Q: The target is the transcriptional regulator GutM from Eubacteriales, possibly just one domain of it.

Target sequence: MNSALMFGICLAAALFLQTWGSLVQYRRVTRDYQEIRKRNAVVSVGKSTYRGMNRTAVLGFNSSGILNEAYILSGITVFAKLKPLSGHDGEHYSAVKDYYSKDKRMACVVQAVRYMEGSYD

Starting minibinder: PPHPPARERRRRRAIPEIYEVNPRQVVAILEIYRRAVESGDLRRAVREAFRVMFATNQAQQDIIYRALQQ

A: Every structure and binding outcome here is a computed prediction, not a measurement.

Q: The first step edits the binder with L42→P/F54→I. Does binding go up, down or stay flat?

A: Down, in the prediction, so the starting design remains the template. Both positions lie in the second helix. L42 rests against target S3 and F7, contacts that proline gives up. F54 lies against target M53 and I76, while isoleucine keeps only I76. Either loss of nonpolar contact could be responsible.

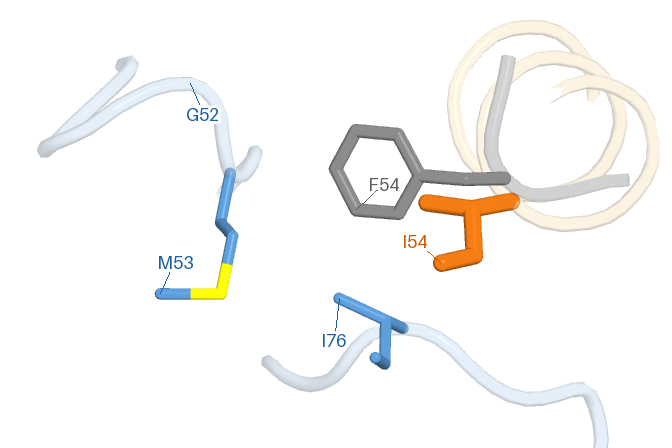
Binder edit F54→I beside target G52, M53 and I76, with the old side chain gray, the new one orange and target residues blue. Throughout, dashed lines are the polar contacts of just the one model drawn; the text follows the consensus of the predictions, so the two can differ.

Q: Is the A14→P/A36→F variant stronger or weaker than the template?

A: Stronger, as modelled, and it becomes the template. Loop residue A14 leans on target Y26, which proline only grazes. In the first helix, A36 meets target F7, and phenylalanine reaches A4 as well. The ring plausibly covers more of this nonpolar patch, though the edits aren't separated.

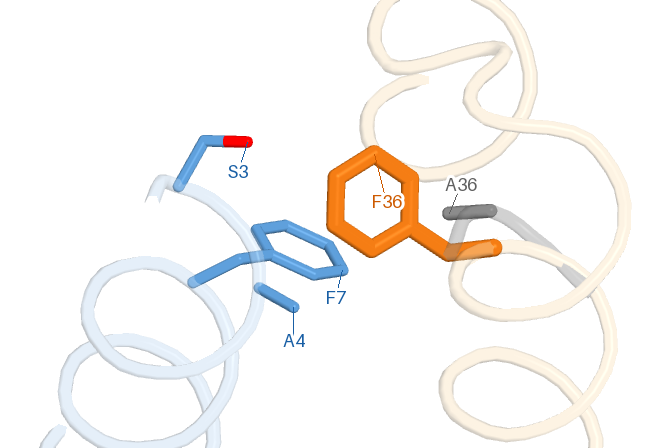
Binder edit A36→F beside target S3, A4 and F7.

Q: Is Y33→A/D62→M a stronger binder?

A: No, it is predicted to be far weaker. Binder Y33, in the first helix, lies across target A4, G8 and L11 and hydrogen-bonds to the A4 backbone. Alanine does none of this. In the second helix, D62 trades its salt bridge with target K47 for methionine packing. Losing the tyrosine looks costlier, since small target residues leave room for a large ring.

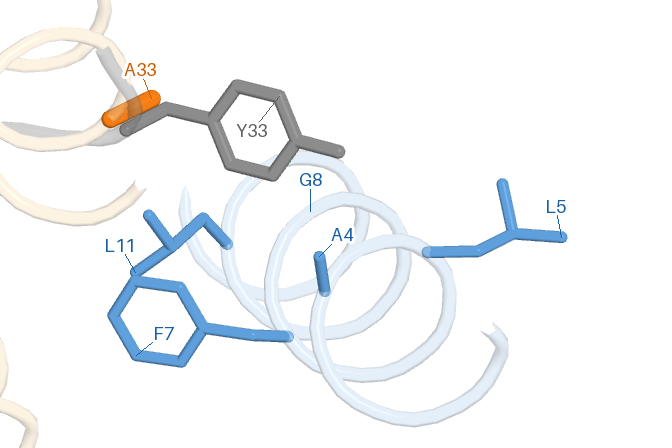
Binder edit Y33→A beside target A4, F7, G8 and L11.

Q: Would binding be better or worse after H3→M/Q61→A?

A: Neither, it is expected to be similar, and the template stays. H3, in the opening loop, loses a marginal touch on target Y115. Q61, in the second helix, gives up a hydrogen bond to the target G75 backbone, and alanine just brushes target N54. That bond seems dispensable.

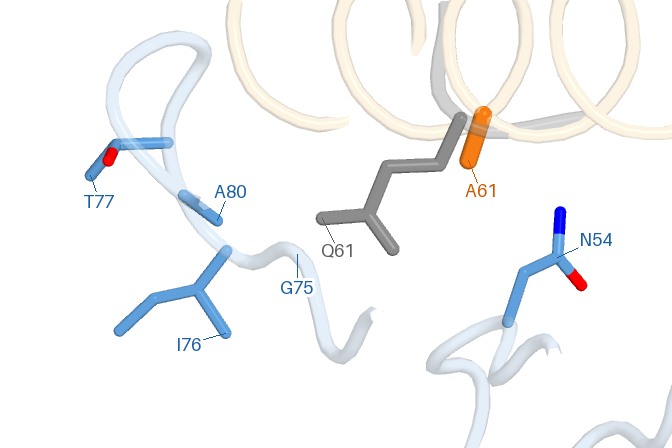
Binder edit Q61→A beside target N54, G75 and I76.

Q: Does F54→D/I63→A improve binding?

A: No, predicted binding gets much worse. Aspartate loses the ring's contact with target M53 and scarcely reaches I76. I63, further along the second helix, has only a faint contact with target Y26 to lose. The likelier cause is replacing a ring with a short, charged group beside greasy side chains.

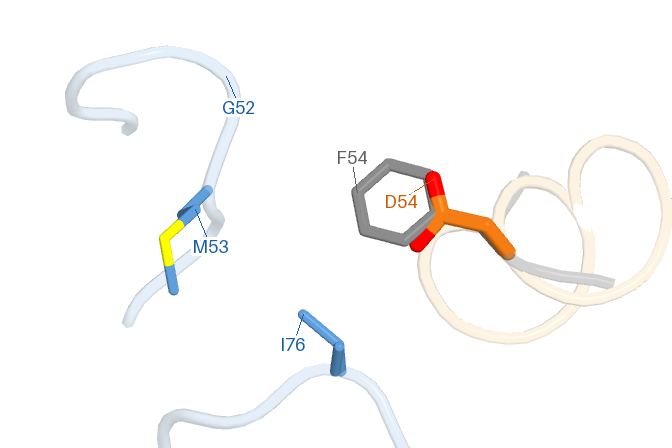
Binder edit F54→D beside target G52, M53 and I76.

Q: Would Y33→K/A49→D be a step backward?

A: Yes, a large one in the prediction. The variant has no reliable modelled placement, so its contacts are unknown. In the template, binder Y33 covers target A4, G8 and L11, and A49, in the second helix, sits at the edge of L11. Charges probably suit this nonpolar surface poorly.

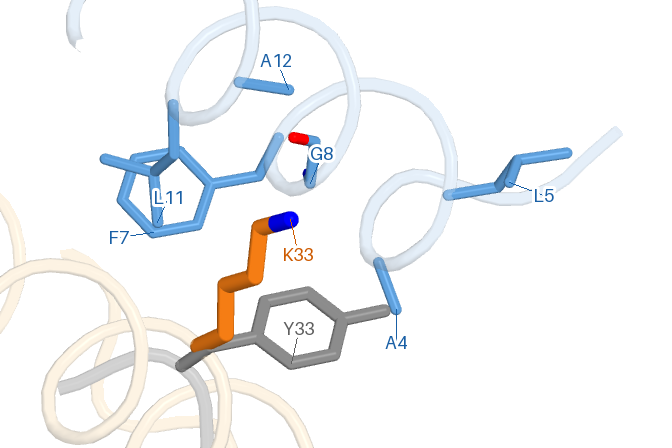
Binder edit Y33→K, laid onto the earlier design's pose, beside target A4, G8 and L11.

Q: Up, down or flat for P14→A/V37→I?

A: Flat, as computed, so neither is kept. Restoring alanine in the loop removes a slight touch on target Y26. At position 37 in the first helix, both side chains only skim target A4. This suggests that F36, more than P14, accounts for the earlier gain.

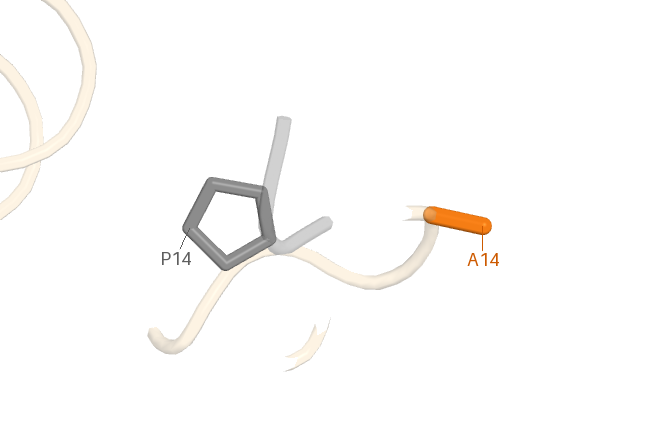
Binder edit P14→A, with the old binder laid onto the new pose and no target residue close enough to draw.

Q: Which describes A45→L/F54→L better, stronger or weaker?

A: Much weaker, by prediction. In the second helix, L45 meets target F7 just as alanine does. L54 holds target I76 but loses target M53, like isoleucine before it. Being nonpolar may not suffice without the ring's reach, although crowding at position 45 could also contribute.

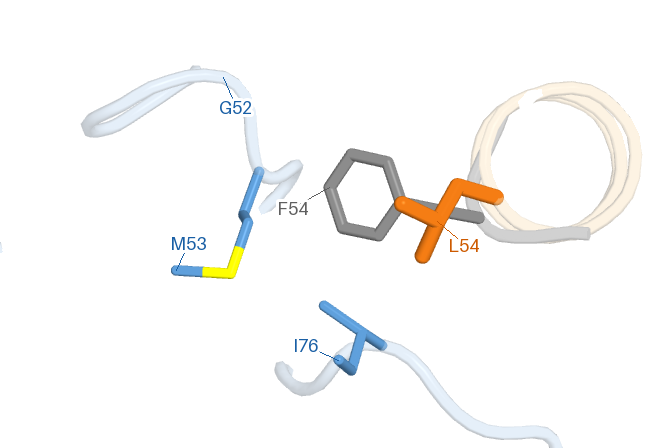
Binder edit F54→L beside target G52, M53 and I76.

Q: Does I15→W/D62→R make a stronger binder?

A: No, it should bind about as well, and the template stands. In the loop, tryptophan exchanges isoleucine's contact with target Y26 for L23 and R27. Arginine loses the salt bridge to target K47 and barely reaches N54. Unless tryptophan compensates, the bridge matters little, which points to binder Y33 as the source of the drop with Y33→A/D62→M.

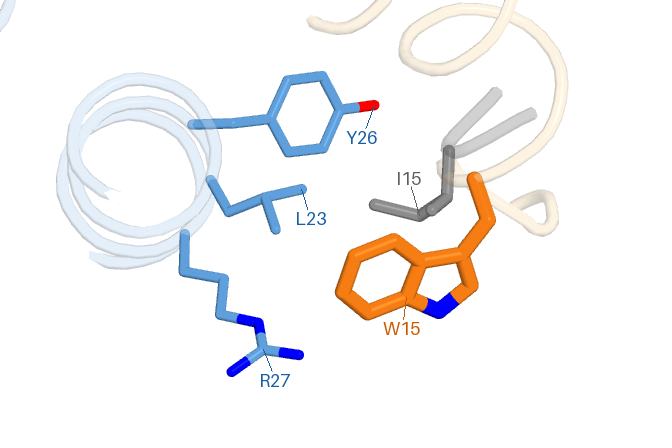
Binder edit I15→W beside target L23, Y26 and R27.

Q: Better or worse after M53→F/Q60→N?

A: Better, the prediction says, and this is the new template. Both sit in the second helix. Like binder M53, phenylalanine nestles against target A14, L15 and Q18, with a backbone hydrogen bond to Q18. N60 keeps glutamine's hydrogen bond to target S22 but loses the packing. Binder Q58 and Q69 gain hydrogen bonds to the backbone of target G75 and V45, respectively. A rigid ring may fill its site better, but neither edit can be credited alone.

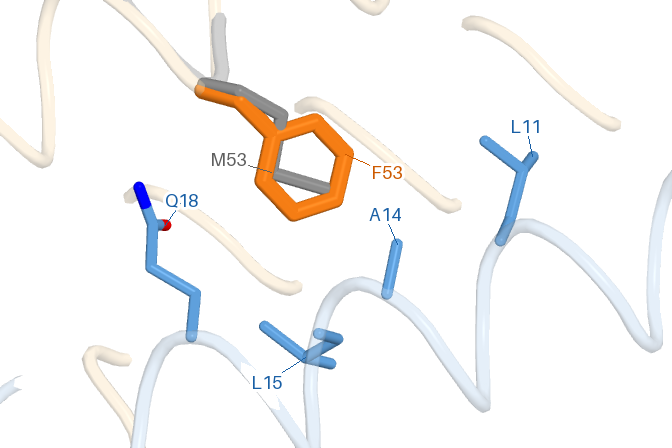
Binder edit M53→F beside target A14, L15 and Q18.

Q: Does R11→E/A67→D improve binding?

A: No, it is modelled as roughly neutral and isn't kept. Loop position 11 has no lasting target contact with either charge. Late in the second helix, D67 preserves alanine's packing on target Y26 and adds a hydrogen bond. The cost of stripping water from aspartate may offset that bond.

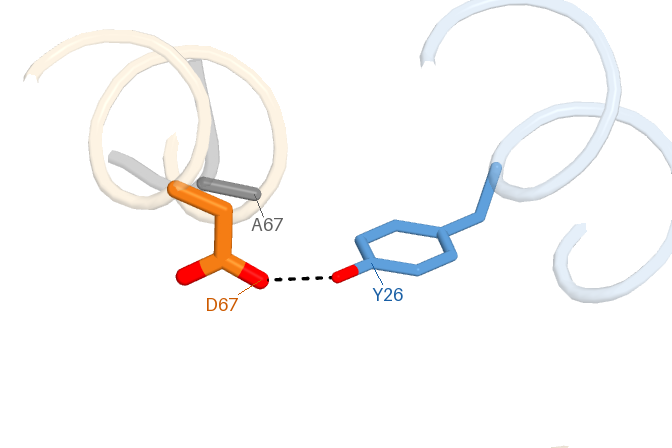
Binder edit A67→D beside target Y26.

Q: Is R11→E/Y19→K a step backward?

A: No, more like standing still in the prediction, so the template holds. Position 11 again stays clear of the target. Y19, also in the loop, rests on target L23, and lysine lets go. That contact appears to be peripheral.

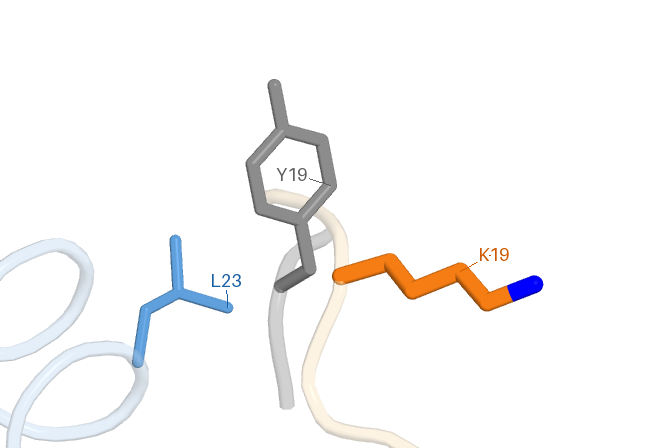
Binder edit Y19→K beside target L23.

Q: Does I15→D/F53→T send binding up, down or nowhere?

A: Down, as computed. Loop residue I15 has no stable contact in this template, and aspartate gains a backbone hydrogen bond to target Y26. T53 retains the backbone bond to target Q18 but loses the packing against A14, L15 and Q18. The bonds gained by binder Q58 and Q69 disappear too. Threonine is probably too small and polar for a site that accepts methionine or phenylalanine.

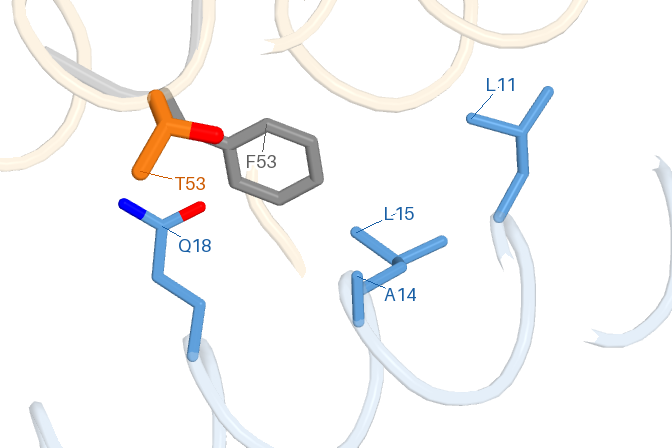
Binder edit F53→T beside target A14, L15 and Q18.

Q: Is D62→V/Y65→F stronger or weaker?

A: Neither, predicted binding is equivalent and the template stays. Valine drops the salt bridge to target K47 and only brushes N54. In the same helix, F65 lies along target V45, G46 and K47 just as tyrosine does. Apparently neither the hydroxyl nor the bridge is needed.

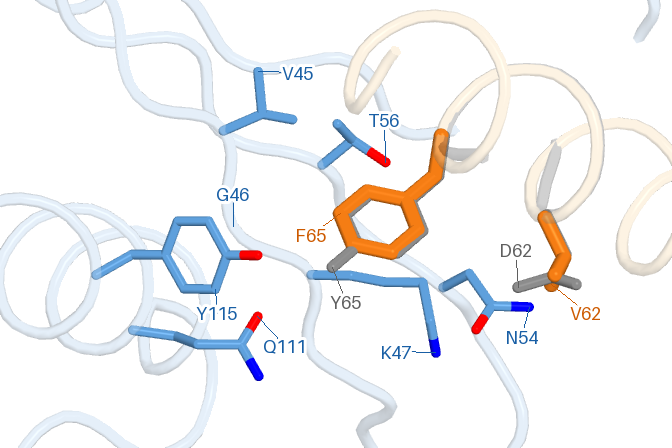
Binder edits Y65→F/D62→V beside target V45, G46, K47 and N54.

Q: Is P16→N/E20→D a stronger binder?

A: No, it is expected to bind about as well, and isn't carried forward. In the loop, asparagine loses proline's contact with target Y26, while position 20 stays off the target. Binder I15 picks up Y26, so the loop may simply rearrange to compensate.

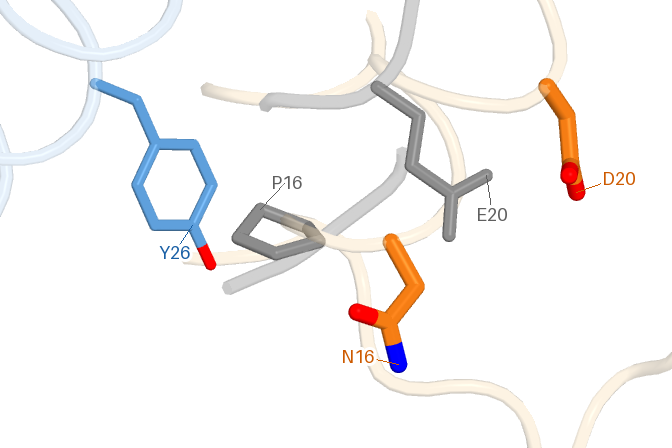
Binder edits P16→N/E20→D beside target Y26.

Q: Would binding be better or worse after Q25→Y/N57→H?

A: Worse, according to the prediction. Binder Q25, in the first helix, touches target L15 and hydrogen-bonds to Q18, and tyrosine loses both. In the second helix, H57 keeps asparagine's packing on target I76 and T77 and adds V78, but forfeits the hydrogen bond to the T77 backbone. The amides may fit these polar partners better than rings do, though either edit could be the cause.

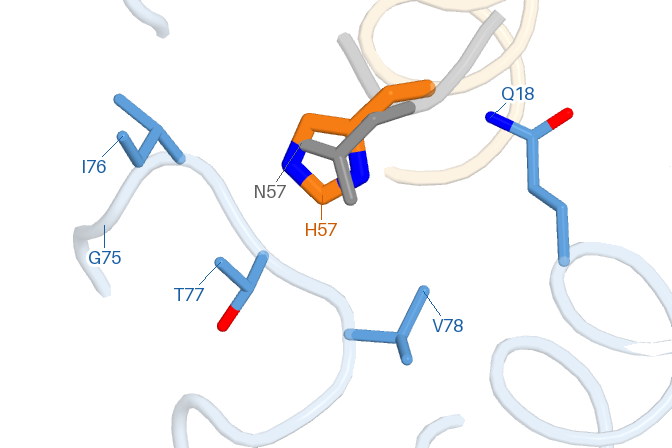
Binder edit N57→H beside target I76, T77 and V78.

Q: Which design is best overall?

A: The one carrying A14→P/A36→F/M53→F/Q60→N, which has a confidently modelled interface and is predicted to bind far better than the start.

Final sequence: PPHPPARERRRRRPIPEIYEVNPRQVVAILEIYRRFVESGDLRRAVREAFRVFFATNQANQDIIYRALQQ

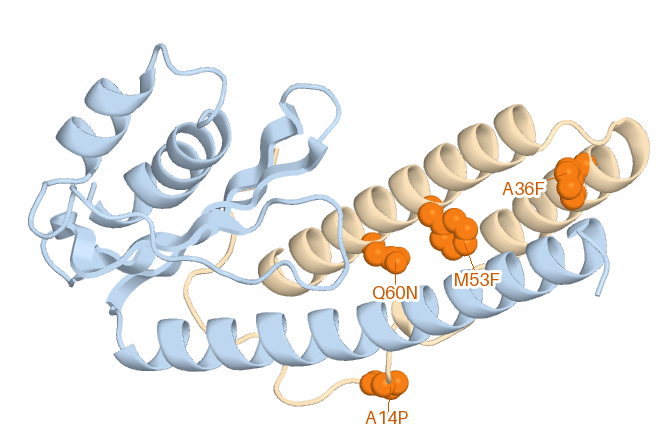
The whole final complex, with the target pale blue, the binder pale orange and side chains that differ from the start as orange spheres.

Q: What does this target want from a binder?

A: The predictions favor aromatic rings on its nonpolar patches: binder Y33 and F36 over target A4, F7, G8 and L11, binder F53 against target A14, L15 and Q18, and binder F54 spanning target M53 and I76. They also favor keeping the amides of binder Q25 and N57, which hydrogen-bond to target Q18 and T77. Binder position 65 takes either tyrosine or phenylalanine along target V45 to K47, with binder I64 and L68 supplying further packing, untested here.

Since edits come in pairs, these assignments are inferences. The binder's opening loop, Q61 and D62 seem tolerant of change. The predictions argue against shrinking binder positions 33, 53 or 54, putting charges at 33, 49 or 54, and placing proline at 42 or leucine at 45.